Designing a minibinder for a RING-type E3 ubiquitin transferase from Phaseoleae

Target sequence: MEESMQCFKMIPASNEAIQTLLKKSTVVMGSEGCPICLEELDVNAECCTMPCHHVFHLQCIVTWLKTSHVCPLCRYPLPTLKN

Starting binder: MNMEELFYFMRDTLDRVLEKYRDDYERAKSKKELLEVFRIIRKEPKSALREKLKEESRAGKGEPFTEESFLLKLAPLGKMIMKELERIKKRKFN

A model of the two together, with the target as the first chain:
């Protein structure tokens, strides 16, 4: 974990929120790709949908949510642990 | 480079890549063909950012390069790219 910017500290989602609020998705044809890694959402890739309905690779969004609890596209928040 | 400087770097890179592939995405006849061109347009700015961050790490001008740190910087910058591609798709296939 890199901690280079103290005044812009991001807050992770709770492990419970990550486990319970991401819905595993099958890939939909015509997707523009994962907004995090910019690679294709493969037919066989594990993808998931945030409660805001944005779709990502499972590994990408889980990695992101461990550093920031908000959707990278629309900033929809998942629950965090309190301070 | 801070995130503001990286944002301008990626904006400039995306503009150049969009111009480079303009004929290709304007000629696309279907959403499938357009998305194939978009796959290329997404990869070139990603590659450029990766190399920029590696150069800065080797020069000692920033944090060490890791794939995780790269993805954390890429995600907010990728939003700009994905919005531009969506605008093109809507214009062509409304």
């Amino acid at each position: 974990m890199e901690e280079s910017m103290q005044c812009f500290k991001m807050i992770p989602a709770s492990n419970e929120a990550i486990q319970t609020l991401l819905k595993k998705s099958t890939v939909v044809m015509g997707s523009e790709g994962c907004p995090i890694c910019l690679e294709e959402l493969d037919v066989n890739a594990e993808c998931c949908t945030m409660p805001c309905h944005h779709v990502f690779h499972l590994q990408c969004i889980v990695t992101w949510l461990k550093t920031s609890h908000v959707c990278p596209l629309c900033r929809y928040p998942l629950p965090t642990l309190k301070n | 480079m801070n995130m503001e400087e990286l944002f301008y770097f990626m904006r400039d890179t995306l503009d150049r890549v969009l111009e480079k592939y303009r004929d290709d995405y304007e000629r696309a006849k279907s959403k499938k063909e357009l998305l194939e061109v978009f796959r290329i347009i997404r990869k070139e700015p990603k590659s450029a950012l990766r190399e920029k961050l590696k150069e800065e790490s080797r020069a000692g001008k920033g944090e060490p390069f890791t794939e995780e740190s790269f993805l954390l910087k890429l995600a907010p910058l990728g939003k700009m790219i994905m919005k531009e591609l969506e605008r093109i798709k809507k214009r062509k296939f409304n």

Every structure and binding outcome here was computed from modeled complexes rather than measured.

Step 1. Once Leu35Lys/Lys43His/Glu68Phe was made, the binder was predicted to grip the target more loosely than the parent sequence (the best design so far), and the edits were dropped. In the parent, Lys43 formed a salt bridge with target Glu39, and Glu68 lay against target Thr63. Weakening that bridge may have mattered, but the variant could not be placed reliably.

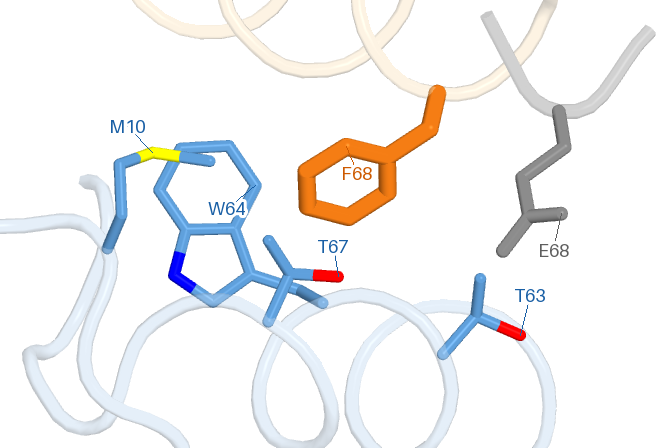
Glu68Phe, with the old side chain gray, the new one orange, and target Met10, Thr63, Trp64 and Thr67 blue. Only one of the repeated predictions is pictured each time, with dashes for its possible hydrogen bonds; the text counts only contacts that most of the models share.

Step 2. The Ala48Arg substitution was neutral for predicted affinity and was not kept. Neither side chain at this helix 2 position made lasting contact with the target, although binder Arg42 gained a salt bridge to target Glu40.

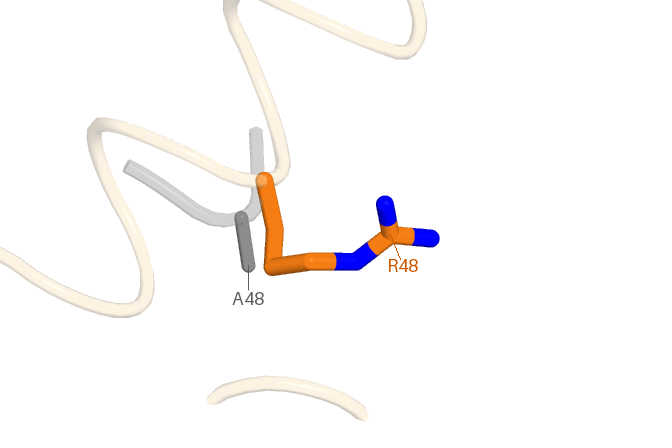
Ala48Arg, with no target residue close enough to draw.

Step 3. The thing to know about Lys46Ile/Leu72Phe/Ala75Ser was that it weakened the modeled interaction, so the parent sequence stood. Binder Lys46 had paired with target Glu39 and hydrogen-bonded to the target's Cys37 backbone, while binder Leu72 and Ala75 rested on target Trp64. Isoleucine could not supply lysine's charge, a plausible cost, though the new binding geometry was uncertain.

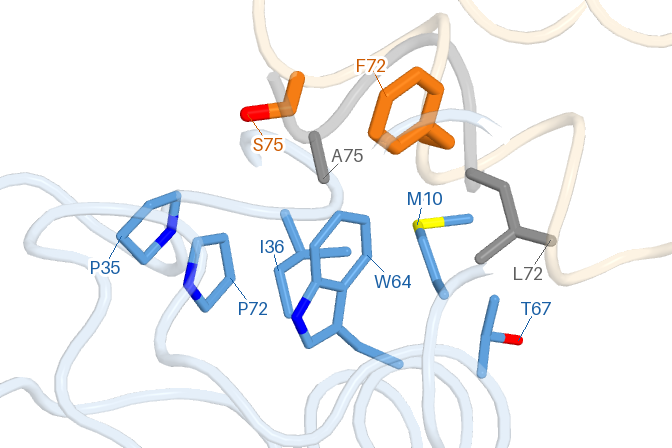
Leu72Phe/Ala75Ser near target Ile36, Trp64 and Thr67.

Step 4. For Lys79Phe, predicted affinity came back flat, and the edit was left behind. Both side chains reached from helix 3 to target Leu73, suggesting that this contact needed only a hydrocarbon surface.

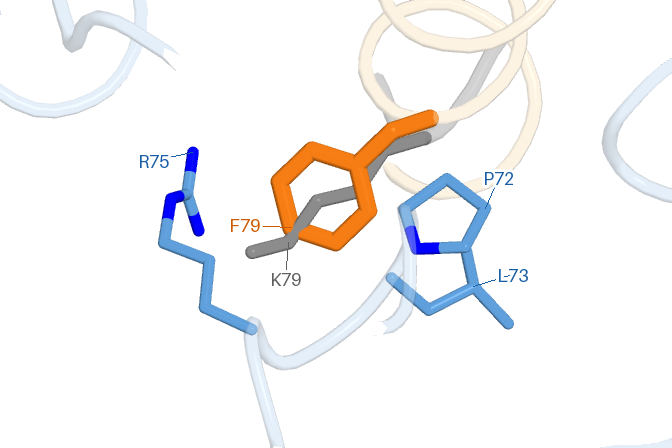
Lys79Phe beside target Pro72, Leu73 and Arg75.

Step 5. With Leu35Ser/Arg39Glu/Lys46Met in place, the binder was expected to hold the target more loosely, and the variant was discarded. Binder Arg39 and Lys46 had formed salt bridges from helix 2 to target Glu40 and Glu39, respectively. No dependable complex emerged, but removing positive charge and adding negative charge probably suited this acidic loop poorly.

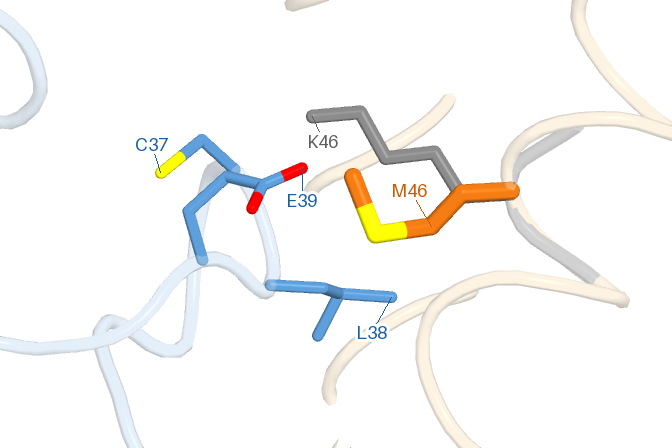
Lys46Met, laid onto the earlier design's pose, with target Cys37, Leu38 and Glu39.

Step 6. The Thr66His/Ala75Ile/Lys79Phe/Lys89Tyr edits reduced predicted affinity and were dropped. They enlarged binder Ala75 beside target Trp64 and removed the lysine that paired with target Glu32. Either change might have hurt, and the variant's placement was too uncertain to say more.

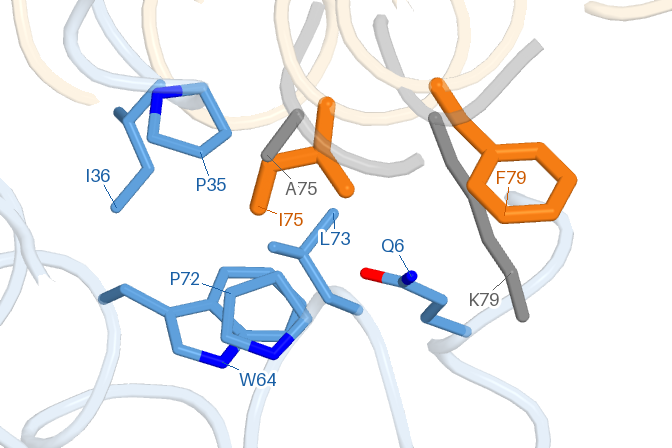
Ala75Ile/Lys79Phe near target Ile36, Trp64, Pro72 and Leu73.

Step 7. The point about Ala75Leu was that it weakened the predicted interaction by itself, so alanine stayed. Its methyl group on helix 3 had sat against target Trp64, whereas the leucine variant found no convincing fit. The likely lesson was that this space closely matched alanine's size.

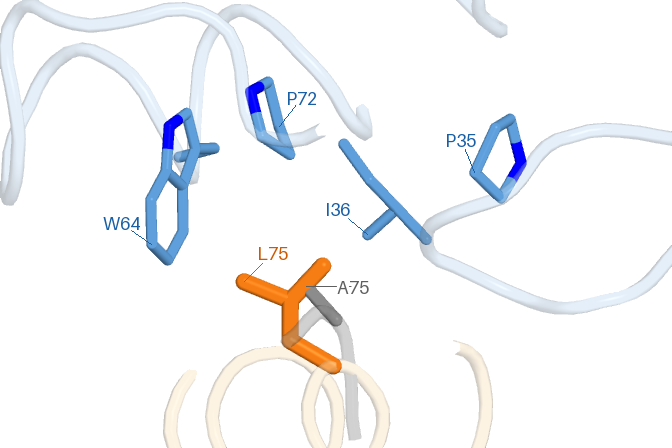
Ala75Leu among target Pro35, Ile36, Trp64 and Pro72.

Step 8. For Arg42Tyr/Leu72Gln/Gly78Val, computed affinity went down, and the parent sequence was retained. Binder Arg42 had hydrogen-bonded to the target's Leu38 backbone, and binder Leu72 had covered target Trp64 and Thr67. The edits may have disturbed both contacts or added crowding where glycine had grazed target Pro35 and Leu38, but no trustworthy arrangement showed which.

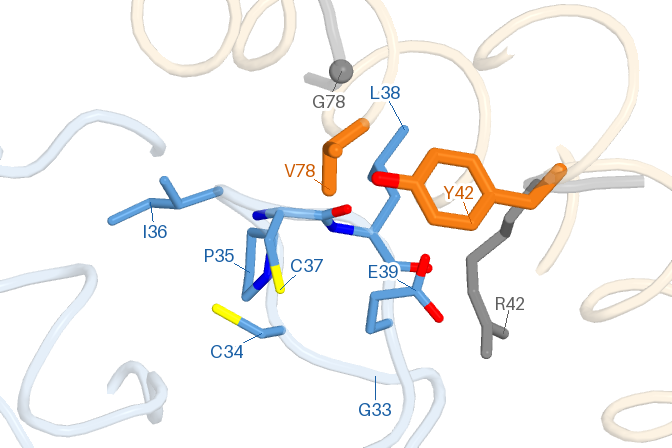
Arg42Tyr/Gly78Val, laid onto the earlier design's pose, with target Gly33 through Glu39.

Step 9. Once Leu35Tyr/Met82Tyr/Lys83Glu was made, the binder was predicted to grip more tightly, and it became the parent sequence. Binder Tyr35 lay against target Gly30 and Ser31, which leucine had only brushed. Binder Tyr82 met target Leu73, whereas methionine had touched target Glu32 and Pro35. Position 83 made no stable contact before or after. The tyrosines' reach may have helped, although none of the edits was tested alone.

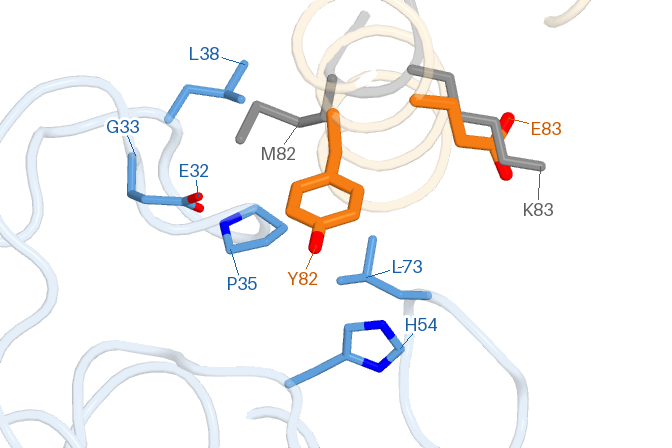
Met82Tyr/Lys83Glu near target Glu32, Pro35, His54 and Leu73.

Step 10. The Leu74Gln substitution enhanced predicted affinity and was carried forward. Leucine on helix 3 had contacted target Cys37 and Leu38, while glutamine contacted target Ile36 and Cys37. Binder Glu68 and Leu72 also gained contact with target Thr63, and binder Leu71 with target Cys60. A flexible polar side chain perhaps let the helix settle more closely.

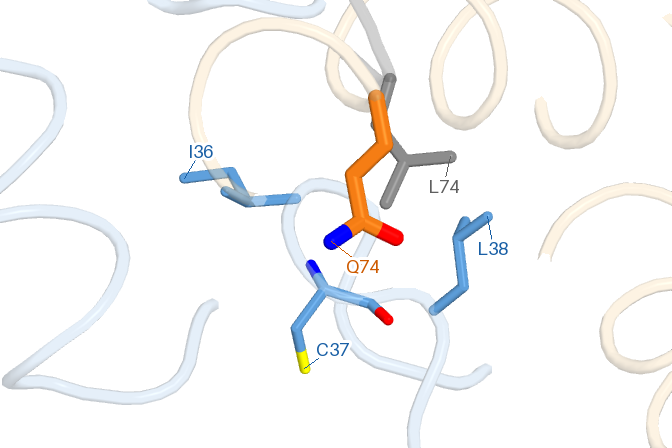
Leu74Gln beside target Ile36, Cys37 and Leu38.

Step 11. The thing to know about Met10Gln was that it weakened the computed interaction, so it was dropped. Neither residue at this helix 1 position engaged the target steadily. Binder Arg42 gained contact with target Gly33, but binder Tyr82 lost a hydrogen bond to target His54. The polar replacement may have acted indirectly, through the binder's own packing.

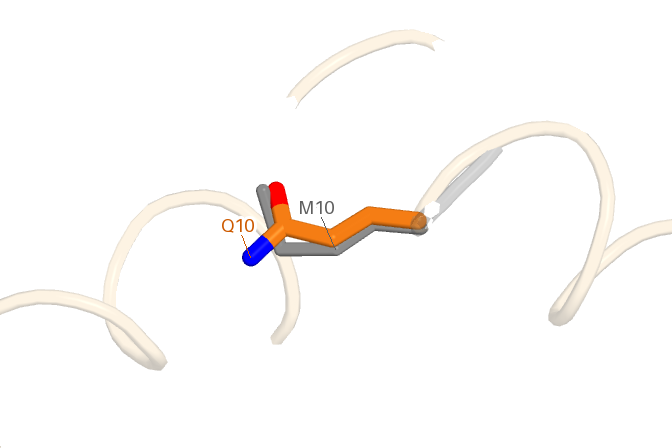
Met10Gln, with no target residue near enough to show.

Step 12. For Leu77Phe, predicted affinity fell sharply, and leucine was retained. It had leaned from helix 3 onto target Leu38, whereas phenylalanine made no lasting target contact. Binder Tyr82 again lost its bond to target His54, suggesting that the bulky ring unsettled the helix's position.

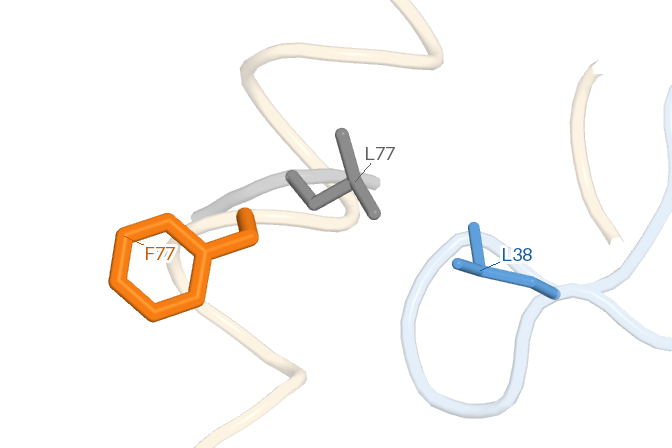
Leu77Phe beside target Leu38.

Step 13. With Arg39Ala made, the binder was expected to grip about as tightly as the parent sequence, which stayed unchanged. Arginine had formed a salt bridge with target Glu40, which alanine scarcely reached. That bridge apparently contributed little, as is common when water competes for charged groups.

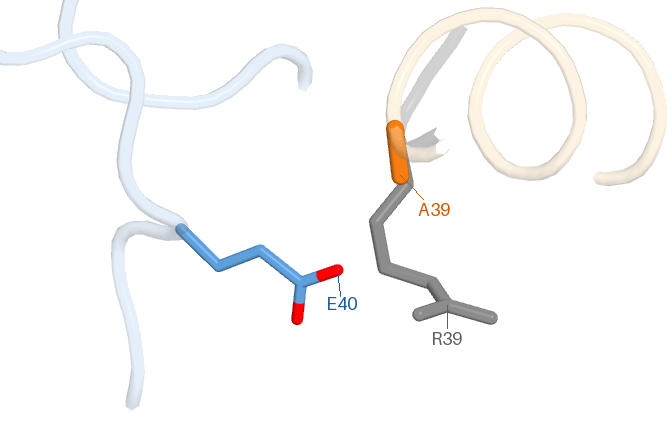
Arg39Ala beside target Glu40.

Step 14. The Arg42Glu/Leu71Gln/Ala75Gly/Leu77Val edits greatly reduced predicted affinity and were discarded. Binder Arg42 and Leu77 had held target Leu38, binder Leu71 had touched target Ile36, Cys37, Cys60 and Thr63, and binder Ala75 had met target Trp64. The new complex was poorly defined. Charge reversal near an acidic loop and loss of nonpolar surface were both plausible causes.

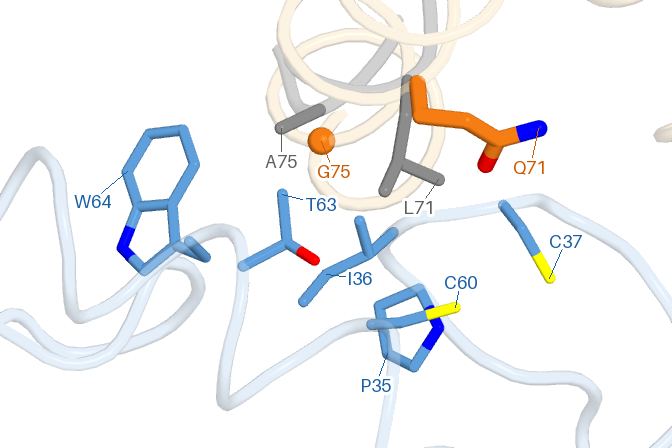
Leu71Gln/Ala75Gly, laid onto the earlier design's pose, near target Ile36, Cys37, Thr63 and Trp64.

Step 15. The point about Val17Ile/Arg39Ala/Glu56Phe/Leu85Arg was that it strengthened the predicted interaction, giving a new parent sequence. Binder Leu85 had merely touched target Glu32, whereas Arg85 formed a salt bridge with it, and the like-charge encounter between binder Glu86 and target Glu32 disappeared. Binder Arg42 also gained a hydrogen bond to the target's Ser31 backbone. Binder positions 17 and 56 had no regular target contact, and Arg39Ala alone had been neutral, so Arg85 was a plausible contributor, though never isolated.

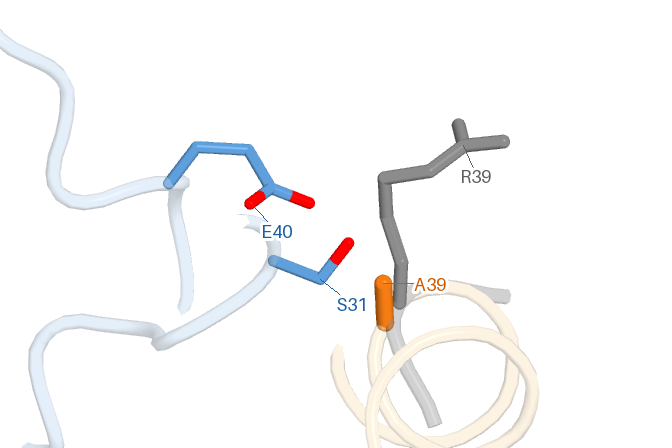
Arg39Ala near target Ser31 and Glu40.

Step 16. For Leu71Val/Ala75Arg/Lys79Met, computed affinity dropped steeply, and the edits were rejected. Binder Leu71 had contacted target Ile36, Cys37 and Thr63, and binder Lys79 target Leu73. Binder Ala75 had nestled against target Ile36 and Trp64, where arginine probably lacked room, although no reliable model confirmed this.

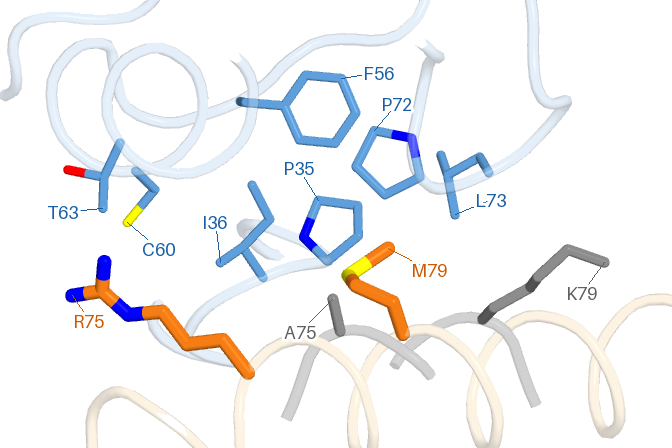
Ala75Arg/Lys79Met near target Pro35, Ile36, Pro72 and Leu73.

Step 17. Once Arg27Lys/Ala39Arg/Lys79Phe/Arg85Leu was made, the binder was predicted to grip far more loosely, so the parent sequence stood. Binder Arg39 regained its bridge to target Glu40, binder Phe79 spread over target Phe8, Pro72 and Leu73, and position 27 stayed off the interface. However, target Glu32 lost its bridge to binder position 85 and again faced binder Glu86, while binder Arg42 shifted its backbone bond from target Ser31 to Glu32. The poorer charge match may have outweighed the added contacts.

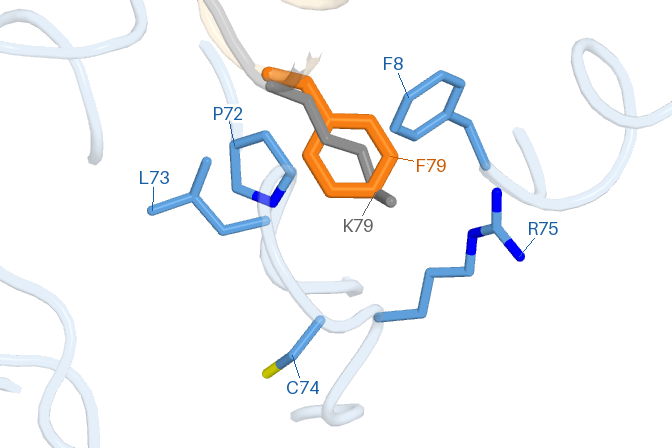
Lys79Phe near target Phe8, Pro72 and Leu73.

The best design came from step 15 and was predicted to bind far better than the start. It carried Val17Ile/Leu35Tyr/Arg39Ala/Glu56Phe/Leu74Gln/Met82Tyr/Lys83Glu/Leu85Arg.

Final binder: MNMEELFYFMRDTLDRILEKYRDDYERAKSKKELYEVFAIIRKEPKSALREKLKEFSRAGKGEPFTEESFLLKQAPLGKMIYEERERIKKRKFN

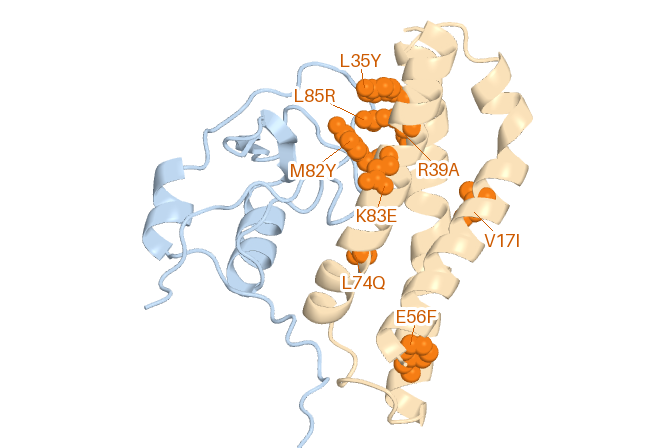
The final complex, with the target pale blue, the binder pale orange, and side chains that differ from the start as orange spheres.

Along the target's acidic loop, the predictions favored positive binder side chains: Lys46 for target Glu39, Arg85 for target Glu32, and Arg42 for the loop's backbone. A bridge to target Glu40 appeared dispensable. They also favored leucines at binder positions 71, 72 and 77 and alanine at 75, together covering target Ile36 through Leu38 and the helix bearing target Trp64. Glutamine was preferred to leucine at binder position 74, and position 79 accepted lysine or phenylalanine against target Leu73. The favored design also placed Tyr35 on target Met29, with its Tyr82 hydrogen-bonded to target His54.

The clearest things to avoid in the binder, according to the predictions, were extra bulk at 75, phenylalanine at 77 and glutamine at 10. Removing positive charge at 42, 46 or 85 was also disfavored, though that evidence came only from combined edits.